Side-chain swaps in an antibody against a DUF3862 domain-containing protein

The target was a DUF3862 domain-containing protein from Gammaproteobacteria: MKFKNVLFMLSAIMLLSACSKLTKDNYQQLEVGMSEGEVKAILGSADNCSQNIGTLTCVWGDEESKHIKVRFIADAAITFSNNGL

The starting binder was an antibody Fv, numbered sequentially along its heavy and light chains: VH: QVQLVQSGAEVKKPGASVKVSCKASGYSSAPSFINWMRQAPGQGLEWMGWIRVYRGVTTYADKFQGRVTFTLDTSISTAYMELSRLRSDDTAVYYCARTEFYYSDGPSIKTIWGQGTLVTVSS VL: DVVMTQSPLSLPVTLGQPASISCRSSQSFLKSYRSTYIHWYLQKPGQSPQLLIYLLSNRASGVPDRFSGSGSGTDFTLKISRVEAEDVGVYYCMQIVEKPYTFGQGTKLEIK

Structure prediction before any mutation:
């Protein structure tokens, strides 16, 4: 078994595990006012986060396909959206 | 449009407890927190913690952990702060402040303060 | 705990002149994604504090554009381009980057 093939399979498994938290059930657990830590307890670590003028926007998944997006002000979730769940 | 009206001044002895109320009037559906601050006479502001209006999840400053409790009674739009085992250095004006979060025309916040409640702790 | 140190503590200003208030944190916020989580409050004589600037540089509703906030890292500044009589009071900076949230000790602005 080639080492490179094992490493690729492990990488694919890790990506699948991250995507498995992108579910309607998990999205429905999100509530206005949740802290970033509370959202991460449901969805895991965000795939990316960006700041813009006192807001934090975090994305789980791929913004161009299956994803959950949460916007925070002062450590409070104010909006949620999703696609492809 | 939201206004906060706090309960009246109180005089307490050391070792007692005090419960300050903070009643909201007016309507807002915006996500919000109730902060509690205090200000000793002639001194600056001190943050005690906050409570999320939705679900009532609390955060306390470490200094007050174990002595302070924040609660909500949503049926009468009232937040409460209870401070126990009072000491003379707990003499202060206690404030509630409601922070509301808005997003529709870009993210913003609005903060409304109650008028303050003087709590005097003396033997 | 993050200590916020204001300077000056007393600020007498001639009406119509600019004023500047400094707020320095005991820790740098440069690596925090909450690095802009600084508020400024004004407490006018005999009143509750009111929000002036939120999240570093945003004016609260009804606050005139002569007020501005800026800064980064450890150094934060509130500027008043032209002081008016209604600006009298005590100014507080507040950090909401790390718990417990903390205020500066206050800057008393007076008209001389």
């Amino acid at each position: 078994m080639k080492f490179k093939n094992v490493l690729f399979m492990l990488s694919a498994i890790m990506l699948l595990s991250a995507c498995s938290k992108l579910t309607k059930d998990n999205y429905q657990q999100l509530e206005v006012g949740m802290s970033e830590g509370e959202v991460k307890a449901i969805l895991g670590s965000a795939d990316n986060c960006s700041q813009n003028i006192g807001t934090l926007t975090c994305v789980w998944g791929d913004e161009e396909s299956k994803h959950i997006k949460v916007r925070f002000i002062a450590d409070a979730a104010i909006t949620f959206s999703n696609n492809g769940l | 449009q939201v206004q906060l009206v706090q309960s009246g001044a109180e005089v307490k002895k050391p070792g007692a407890s005090v419960k300050v109320s903070c009643k909201a009037s007016g309507y807002s559906s915006a996500p919000s927190f109730i902060n509690w601050m205090r200000q000793a006479p002639g001194q600056g502001l001190e943050w005690m913690g906050w409570i999320r209006v939705y679900r009532g999840v609390t955060t306390y400053a470490d200094k007050f952990q174990g002595r302070v409790t924040f609660t909500l009674d949503t049926s009468i739009s009232t937040a409460y702060m209870e401070l126990s085992r009072l000491r003379s250095d707990d003499t202060a004006v206690y404030y509630c402040a409601r922070t509301e979060f808005y997003y529709s025309d870009g993210p913003s916040i609005k903060t409304i303060w109650g008028q303050g409640t003087l709590v005097t702790v003396s033997s | 705990d993050v200590v916020m140190t204001q300077s000056p503590l007393s600020l007498p200003v001639t009406l119509g002149q600019p004023a500047s208030i400094s707020c320095r944190s005991s820790q740098s916020f440069l690596k925090s994604y909450r690095s802009t989580y600084i508020h400024w409050y004004l407490q006018k004589p005999g009143q509750s504090p009111q929000l002036l600037i939120y999240l570093l540089s945003n004016r609260a509703s009804g606050v005139p554009d002569r007020f501005s906030g800026s800064g980064s890292g450890t150094d934060f500044t509130l500027k008043i381009s032209r002081v008016e009589a209604e600006d009298v009071g005590v100014y507080y900076c507040m950090q909401i980057v790390e718990k417990p949230y903390t205020f500066g000790q206050g800057t008393k602005l007076e008209i001389k």

All structures and binding effects described here were predicted by computation, and none was measured in an experiment.

The first variant, light Asn58 to Leu in CDR-L2, was predicted to be about neutral for binding. Both side chains only grazed target Ile53, so the more hydrophobic leucine probably had little surface to bury. The parent sequence, meaning the best design so far, stayed as it was.

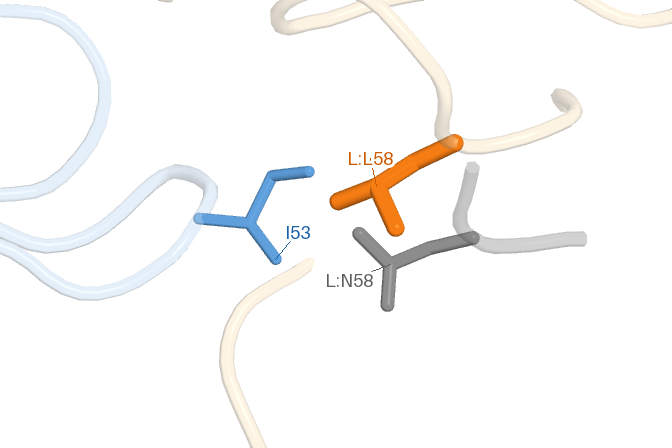
Light Asn58 to Leu beside target Ile53, with the old side chain in gray, the new one in orange and the target in blue. In every panel, a dashed line is a polar contact in that particular model; the text counts only contacts that most of the models share.

Light Tyr33 to Met in CDR-L1 produced modelled binding roughly equivalent to the parent's and was not kept. The tyrosine had hydrogen-bonded to target Glu36 and, through its backbone, to Gln51, while resting against both and Leu56. Methionine could not be placed reliably, so the contacts did not explain why it was tolerated.

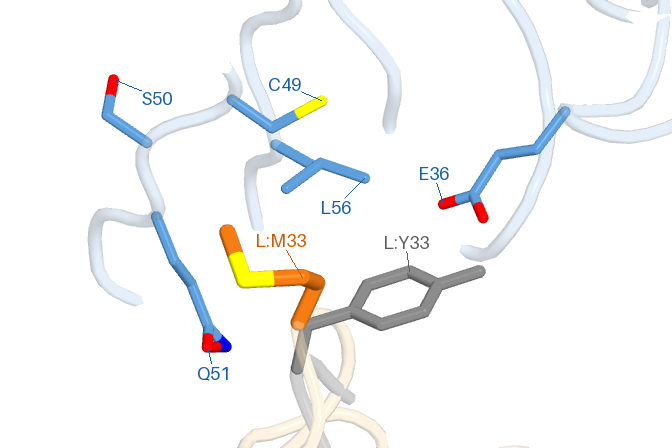
Light Tyr33 to Met, with target Glu36, Gln51 and Leu56.

For heavy Phe33 to Val in CDR-H1, the computed outcome was negative for binding, and phenylalanine stayed. Its ring had made only glancing contact with target Gly33 and Ala76, and the valine's position was uncertain. The ring may have filled space or supported nearby loops in a way the smaller residue could not.

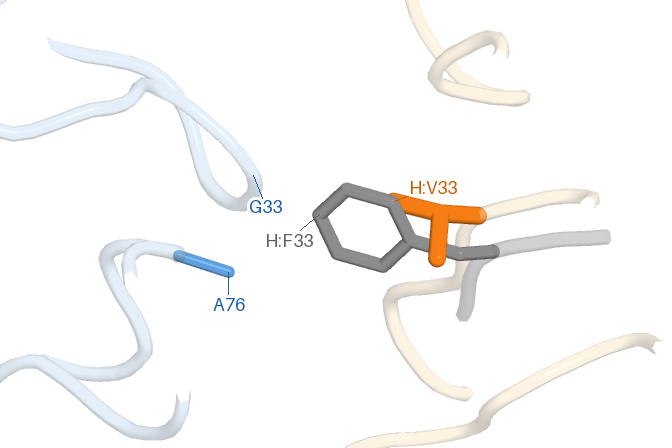
Heavy Phe33 to Val, with target Gly33 and Ala76.

When the binder took on heavy Phe101 to Tyr and heavy Tyr103 to Asp in CDR-H3, the predicted result was an improvement in binding. Tyr101 kept the ring's contacts with target Ala76 and Ile78 and added Ile73. Heavy Tyr103 had hydrogen-bonded to target Arg71 and touched Ile78, whereas aspartate formed a salt bridge with Arg71 and touched Ile73.

Elsewhere, heavy Pro31 reached target Ile78 and light Thr36 engaged target Ile53 and Gly54, while light Tyr33 lost its backbone bond to target Gln51. Pairing an acid with the arginine plausibly helped, but neither swap was tested alone. Both entered the parent sequence.

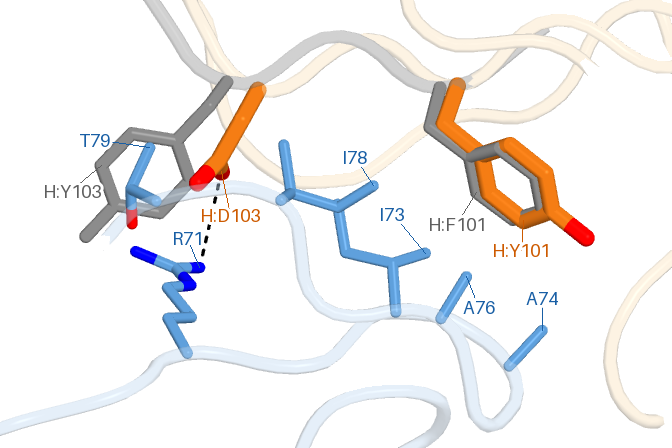
Heavy Phe101 to Tyr and Tyr103 to Asp, with target Arg71, Ile73, Ala76 and Ile78.

Following light Tyr37 to Met in CDR-L1, predicted affinity turned out higher, and the swap was kept. Tyrosine had lain against target Gly54, Ala74 and Asp75 and hydrogen-bonded to the Asp75 backbone. Methionine retained only Ala74. Meanwhile, light Tyr33 left target Glu36 for Gly54 and Gln51, regaining its backbone bond. A flexible, nonpolar side chain may have let the loop settle better despite touching less itself.

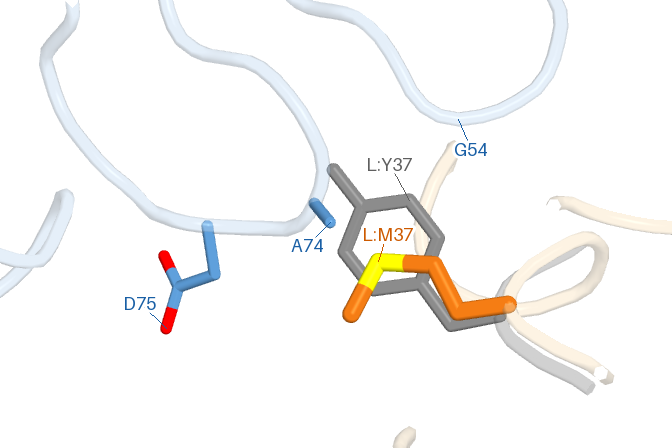
Light Tyr37 to Met, with target Gly54, Ala74 and Asp75.

Heavy Tyr102 to Met in CDR-H3, together with light Met37 to Ser, was predicted to be strongly unfavorable for binding. Heavy position 102 only brushed target Ile73 either way. Serine gave up most of the contact with target Ala74, and light Tyr33 lost target Gly54. Serine may have been too short and polar for this spot, though the heavy swap could have contributed. Both were dropped.

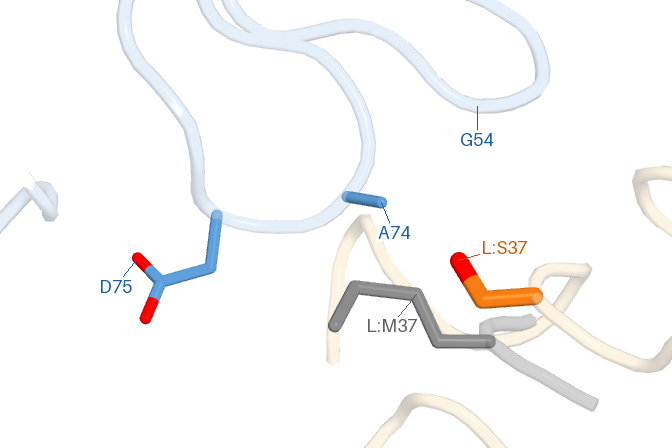
Light Met37 to Ser, with target Gly54, Ala74 and Asp75.

Heavy Tyr102 to Ser plus heavy Asp103 to Ile produced looser modelled binding than the parent sequence, and neither was kept. Position 102 again only skimmed target Ile73. Isoleucine lay against target Arg71, Ile73 and Ile78 but lacked the aspartate's salt bridge to Arg71 and its hydrogen bond to target Thr79. Extra nonpolar contact apparently did not make up for these, although the serine's share was unknown.

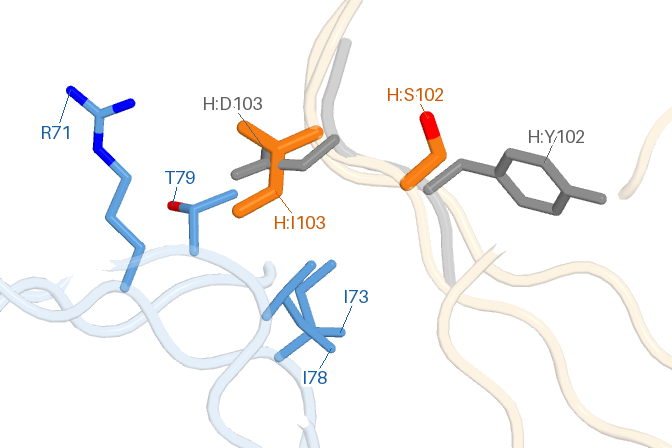
Heavy Tyr102 to Ser and Asp103 to Ile, with target Arg71, Ile73, Ile78 and Thr79.

For heavy Thr111 to Val in CDR-H3, the computed outcome was positive for binding, and valine joined the parent sequence. Neither residue made lasting contact with the target, so the interface offered no explanation. Replacing a hydroxyl with a methyl group might have steadied the loop from within.

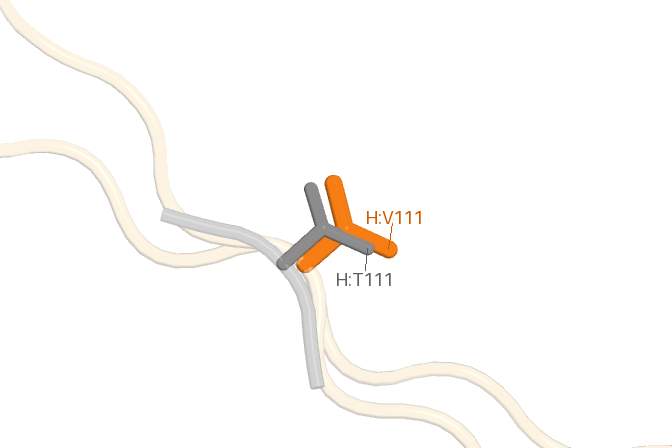
Heavy Thr111 to Val, with no target residue close enough to draw.

When the binder took on heavy Arg55 to Thr in CDR-H2 and heavy Tyr101 to Pro, the predicted result was a large loss of binding. Arginine had formed a salt bridge with target Glu31, and tyrosine had covered target Ile73, Ala76 and Ile78. Neither replacement had a dependable modelled position. The lost charge, the lost ring or proline's constraint on the backbone could each have been responsible, and the pair was discarded.

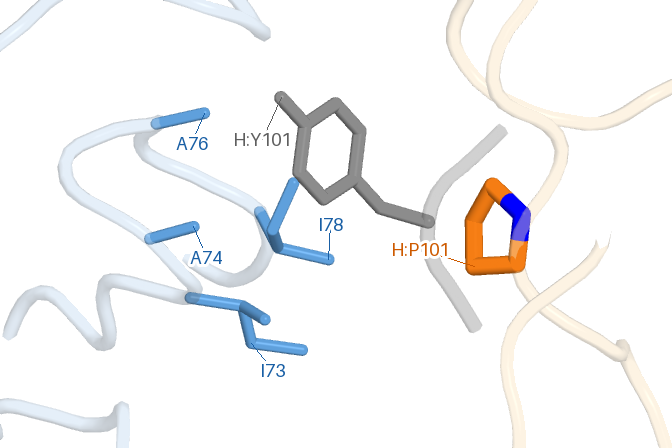
Heavy Tyr101 to Pro, laid onto the parent's pose, with target Ile73, Ala76 and Ile78.

Following heavy Phe33 to Glu and light Tyr33 to Glu, predicted affinity turned out much lower, so both rings stayed. In the parent, the heavy ring sat against target Gly33 and Ala76, and the light ring against target Glu36, Gln51 and Leu56. Where the glutamates would sit was unclear. Charge on these partly nonpolar patches, with possible repulsion from target Glu36, may have been costly.

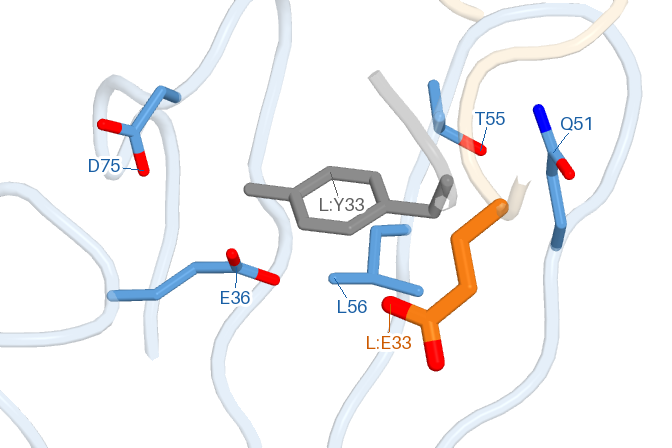
Light Tyr33 to Glu, with target Glu36, Gln51, Leu56 and Asp75.

Light Tyr33 to Val alone was predicted to be strongly unfavorable for binding and was set aside. Valine kept target Leu56 but traded Glu36 and Gln51 for Cys49 and Ser50. Light Ser35 gained a hydrogen bond to target Gln51, while heavy Pro31, Arg52 and Tyr54 all lost interactions. Since methionine had been tolerated earlier, this position seemed to need reach more than a ring.

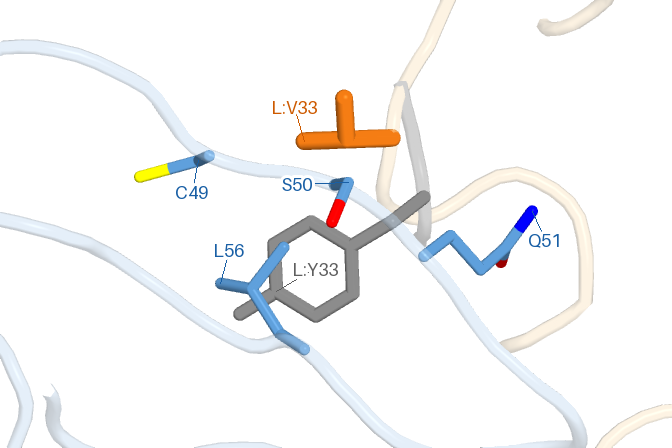
Light Tyr33 to Val, with the parent laid onto the new pose beside target Cys49, Ser50, Gln51 and Leu56.

Light Lys31 to Gln in CDR-L1 produced modelled binding about equivalent to that of the parent sequence, which was retained. Neither side chain consistently touched the target. A salt bridge between light Arg34 and target Asp75 disappeared, apparently at little cost.

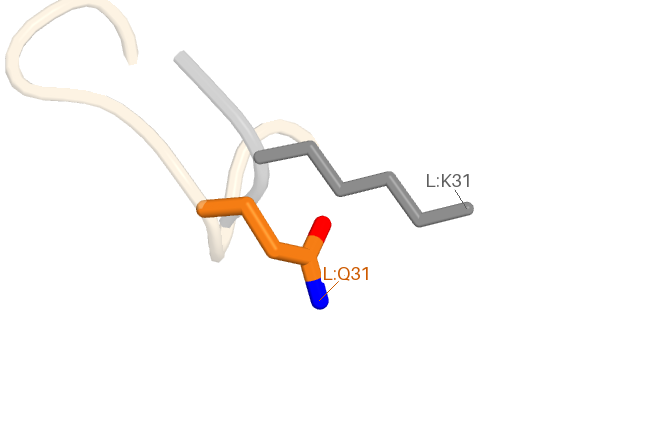
Light Lys31 to Gln, with no target residue close enough to draw.

For light Lys31 to Gln combined with light Ser32 to Tyr, the computed outcome was positive for binding, and both were carried forward. Serine had made no steady contact, whereas Tyr32 lay against target Asn52 and Ile53 and formed a backbone hydrogen bond with Gln51, which light Gln31 only grazed. Heavy Asp103 gained a hydrogen bond to target Thr79, and the light Arg34 salt bridge was again lost. Because glutamine alone had been neutral, the tyrosine probably drove the gain by widening the interface.

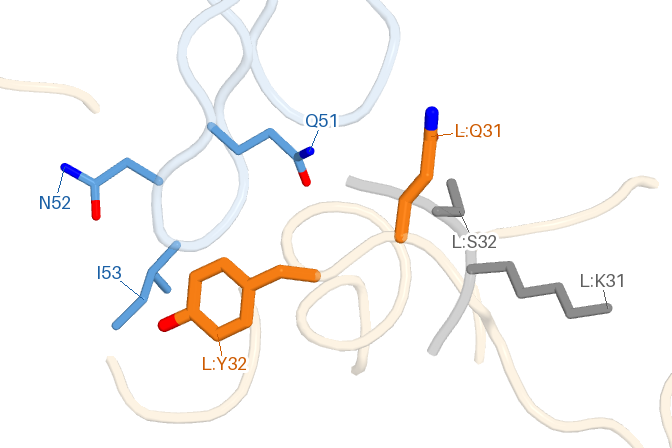
Light Lys31 to Gln and Ser32 to Tyr, with the parent laid onto the new pose beside target Gln51, Asn52 and Ile53.

When the binder took on heavy Tyr101 to Leu and heavy Tyr102 to Met, the predicted result was a loss of binding, and neither was kept. Leucine held target Ile78 but lost Ile73 and Ala76, and heavy Asp103 lost its bond to target Thr79. Heavy position 102 remained peripheral. A broad ring probably covered this hydrophobic patch better, though the swaps were not separated.

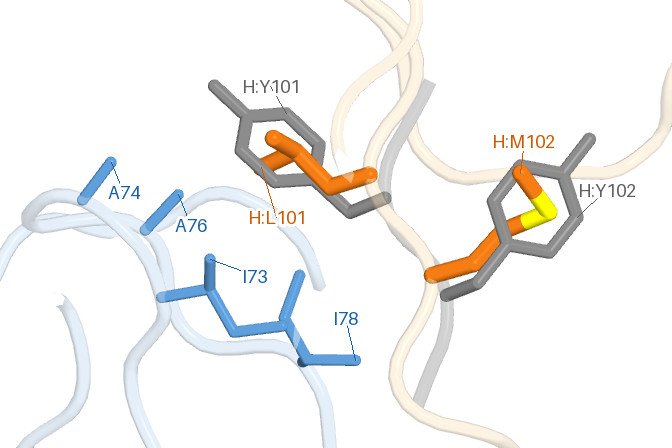
Heavy Tyr101 to Leu and Tyr102 to Met, with target Ile73, Ala76 and Ile78.

Following light Met37 to Tyr, which restored the starting residue, predicted affinity turned out much lower, so methionine stayed. Tyrosine kept target Ala74 and regained Gly54 and the bond to the Asp75 backbone, while light Tyr33 and Arg34 engaged target Glu36. However, light Tyr32 lost its hold on target Gln51 and Asn52, and heavy Asp103 its bond to target Thr79. The bulky ring seemed to win local contacts at the expense of more useful ones.

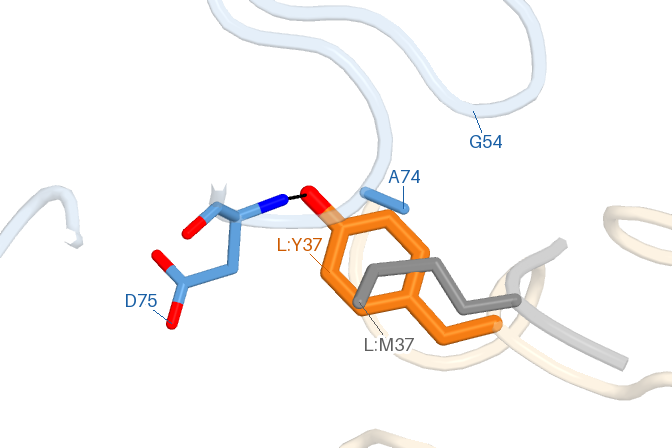
Light Met37 to Tyr, with target Gly54, Ala74 and Asp75.

Light Tyr32 to Phe, paired with light Leu55 to Gln in CDR-L2, was predicted to be strongly unfavorable for binding and was dropped. Phenylalanine touched target Gln51 but lost the backbone bond and the contacts with Asn52 and Ile53. Leucine had rested on target Gly54, whereas glutamine only skimmed that area. The binder shifted as a whole, gaining some contacts but losing others, including the packing of heavy Asp103 against target Arg71. Either swap could have caused the move.

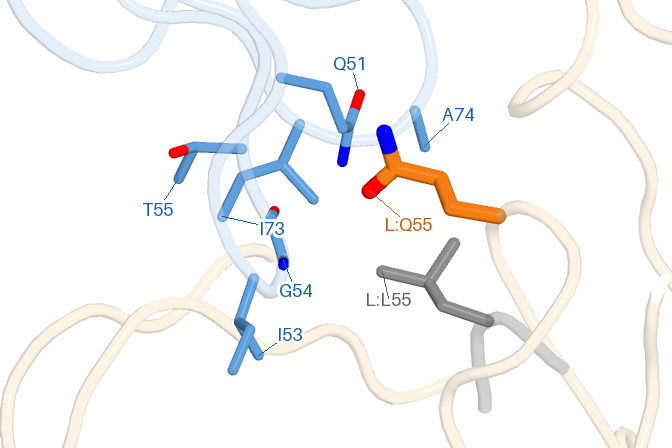
Light Leu55 to Gln, with target Gln51, Gly54, Thr55, Ile73 and Ala74.

Light Leu55 to Asn produced much looser modelled binding than the parent sequence, and leucine stayed. Asparagine could not be positioned with confidence. Since it is close to leucine in size but polar, the result suggested a preference for a nonpolar side chain against target Gly54, consistent with the glutamine variant.

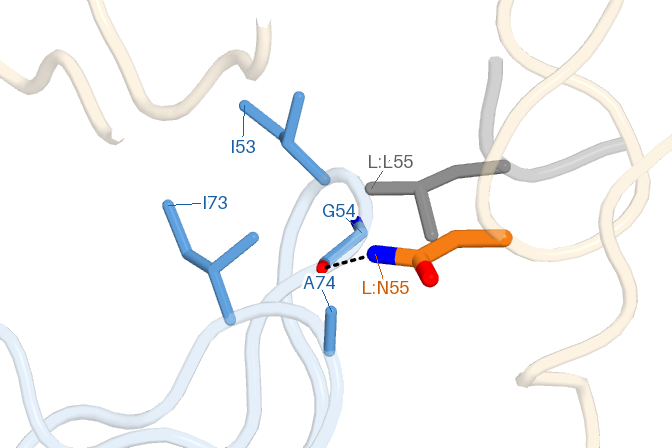
Light Leu55 to Asn, with target Ile53, Gly54, Ile73 and Ala74.

The best design overall carried heavy Phe101 to Tyr, Tyr103 to Asp and Thr111 to Val, with light Lys31 to Gln, Ser32 to Tyr and Tyr37 to Met. Its interface was modelled with confidence, and its predicted binding was far better than at the start.

Its sequence was: VH: QVQLVQSGAEVKKPGASVKVSCKASGYSSAPSFINWMRQAPGQGLEWMGWIRVYRGVTTYADKFQGRVTFTLDTSISTAYMELSRLRSDDTAVYYCARTEYYDSDGPSIKVIWGQGTLVTVSS VL: DVVMTQSPLSLPVTLGQPASISCRSSQSFLQYYRSTMIHWYLQKPGQSPQLLIYLLSNRASGVPDRFSGSGSGTDFTLKISRVEAEDVGVYYCMQIVEKPYTFGQGTKLEIK

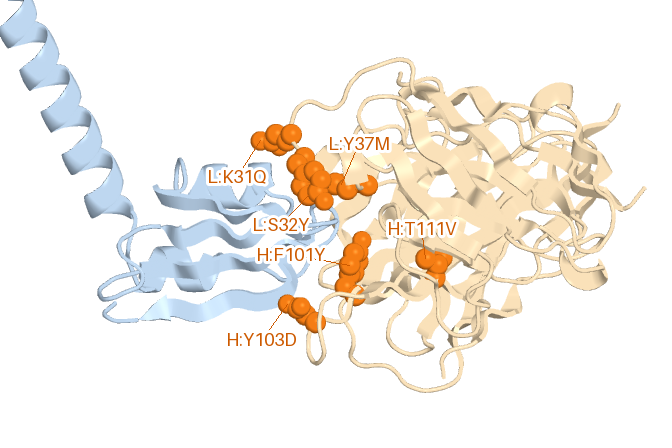
The final complex, with the target in pale blue, the binder in pale orange and the side chains that differ from the start as orange spheres.

On the heavy chain, the predictions favored an aromatic ring at 101 over target Ile73, Ala76 and Ile78, an acid at 103 beside target Arg71 and Thr79, and arginine at 55 facing target Glu31, although all three were tested only in paired swaps. They also favored phenylalanine at 33 near target Gly33 and Ala76, and valine at 111 away from the interface. Heavy Arg52 paired with target Glu38 but was never varied.

On the light chain, they favored tyrosine at 32 along target Gln51 to Ile53, a long uncharged side chain at 33 near target Leu56, methionine at 37 against target Ala74, and leucine at 55 on target Gly54. They argued against valine at position 33 of either chain, a polar amide at light 55, and tyrosine at light 37, even though that ring touched more of the target.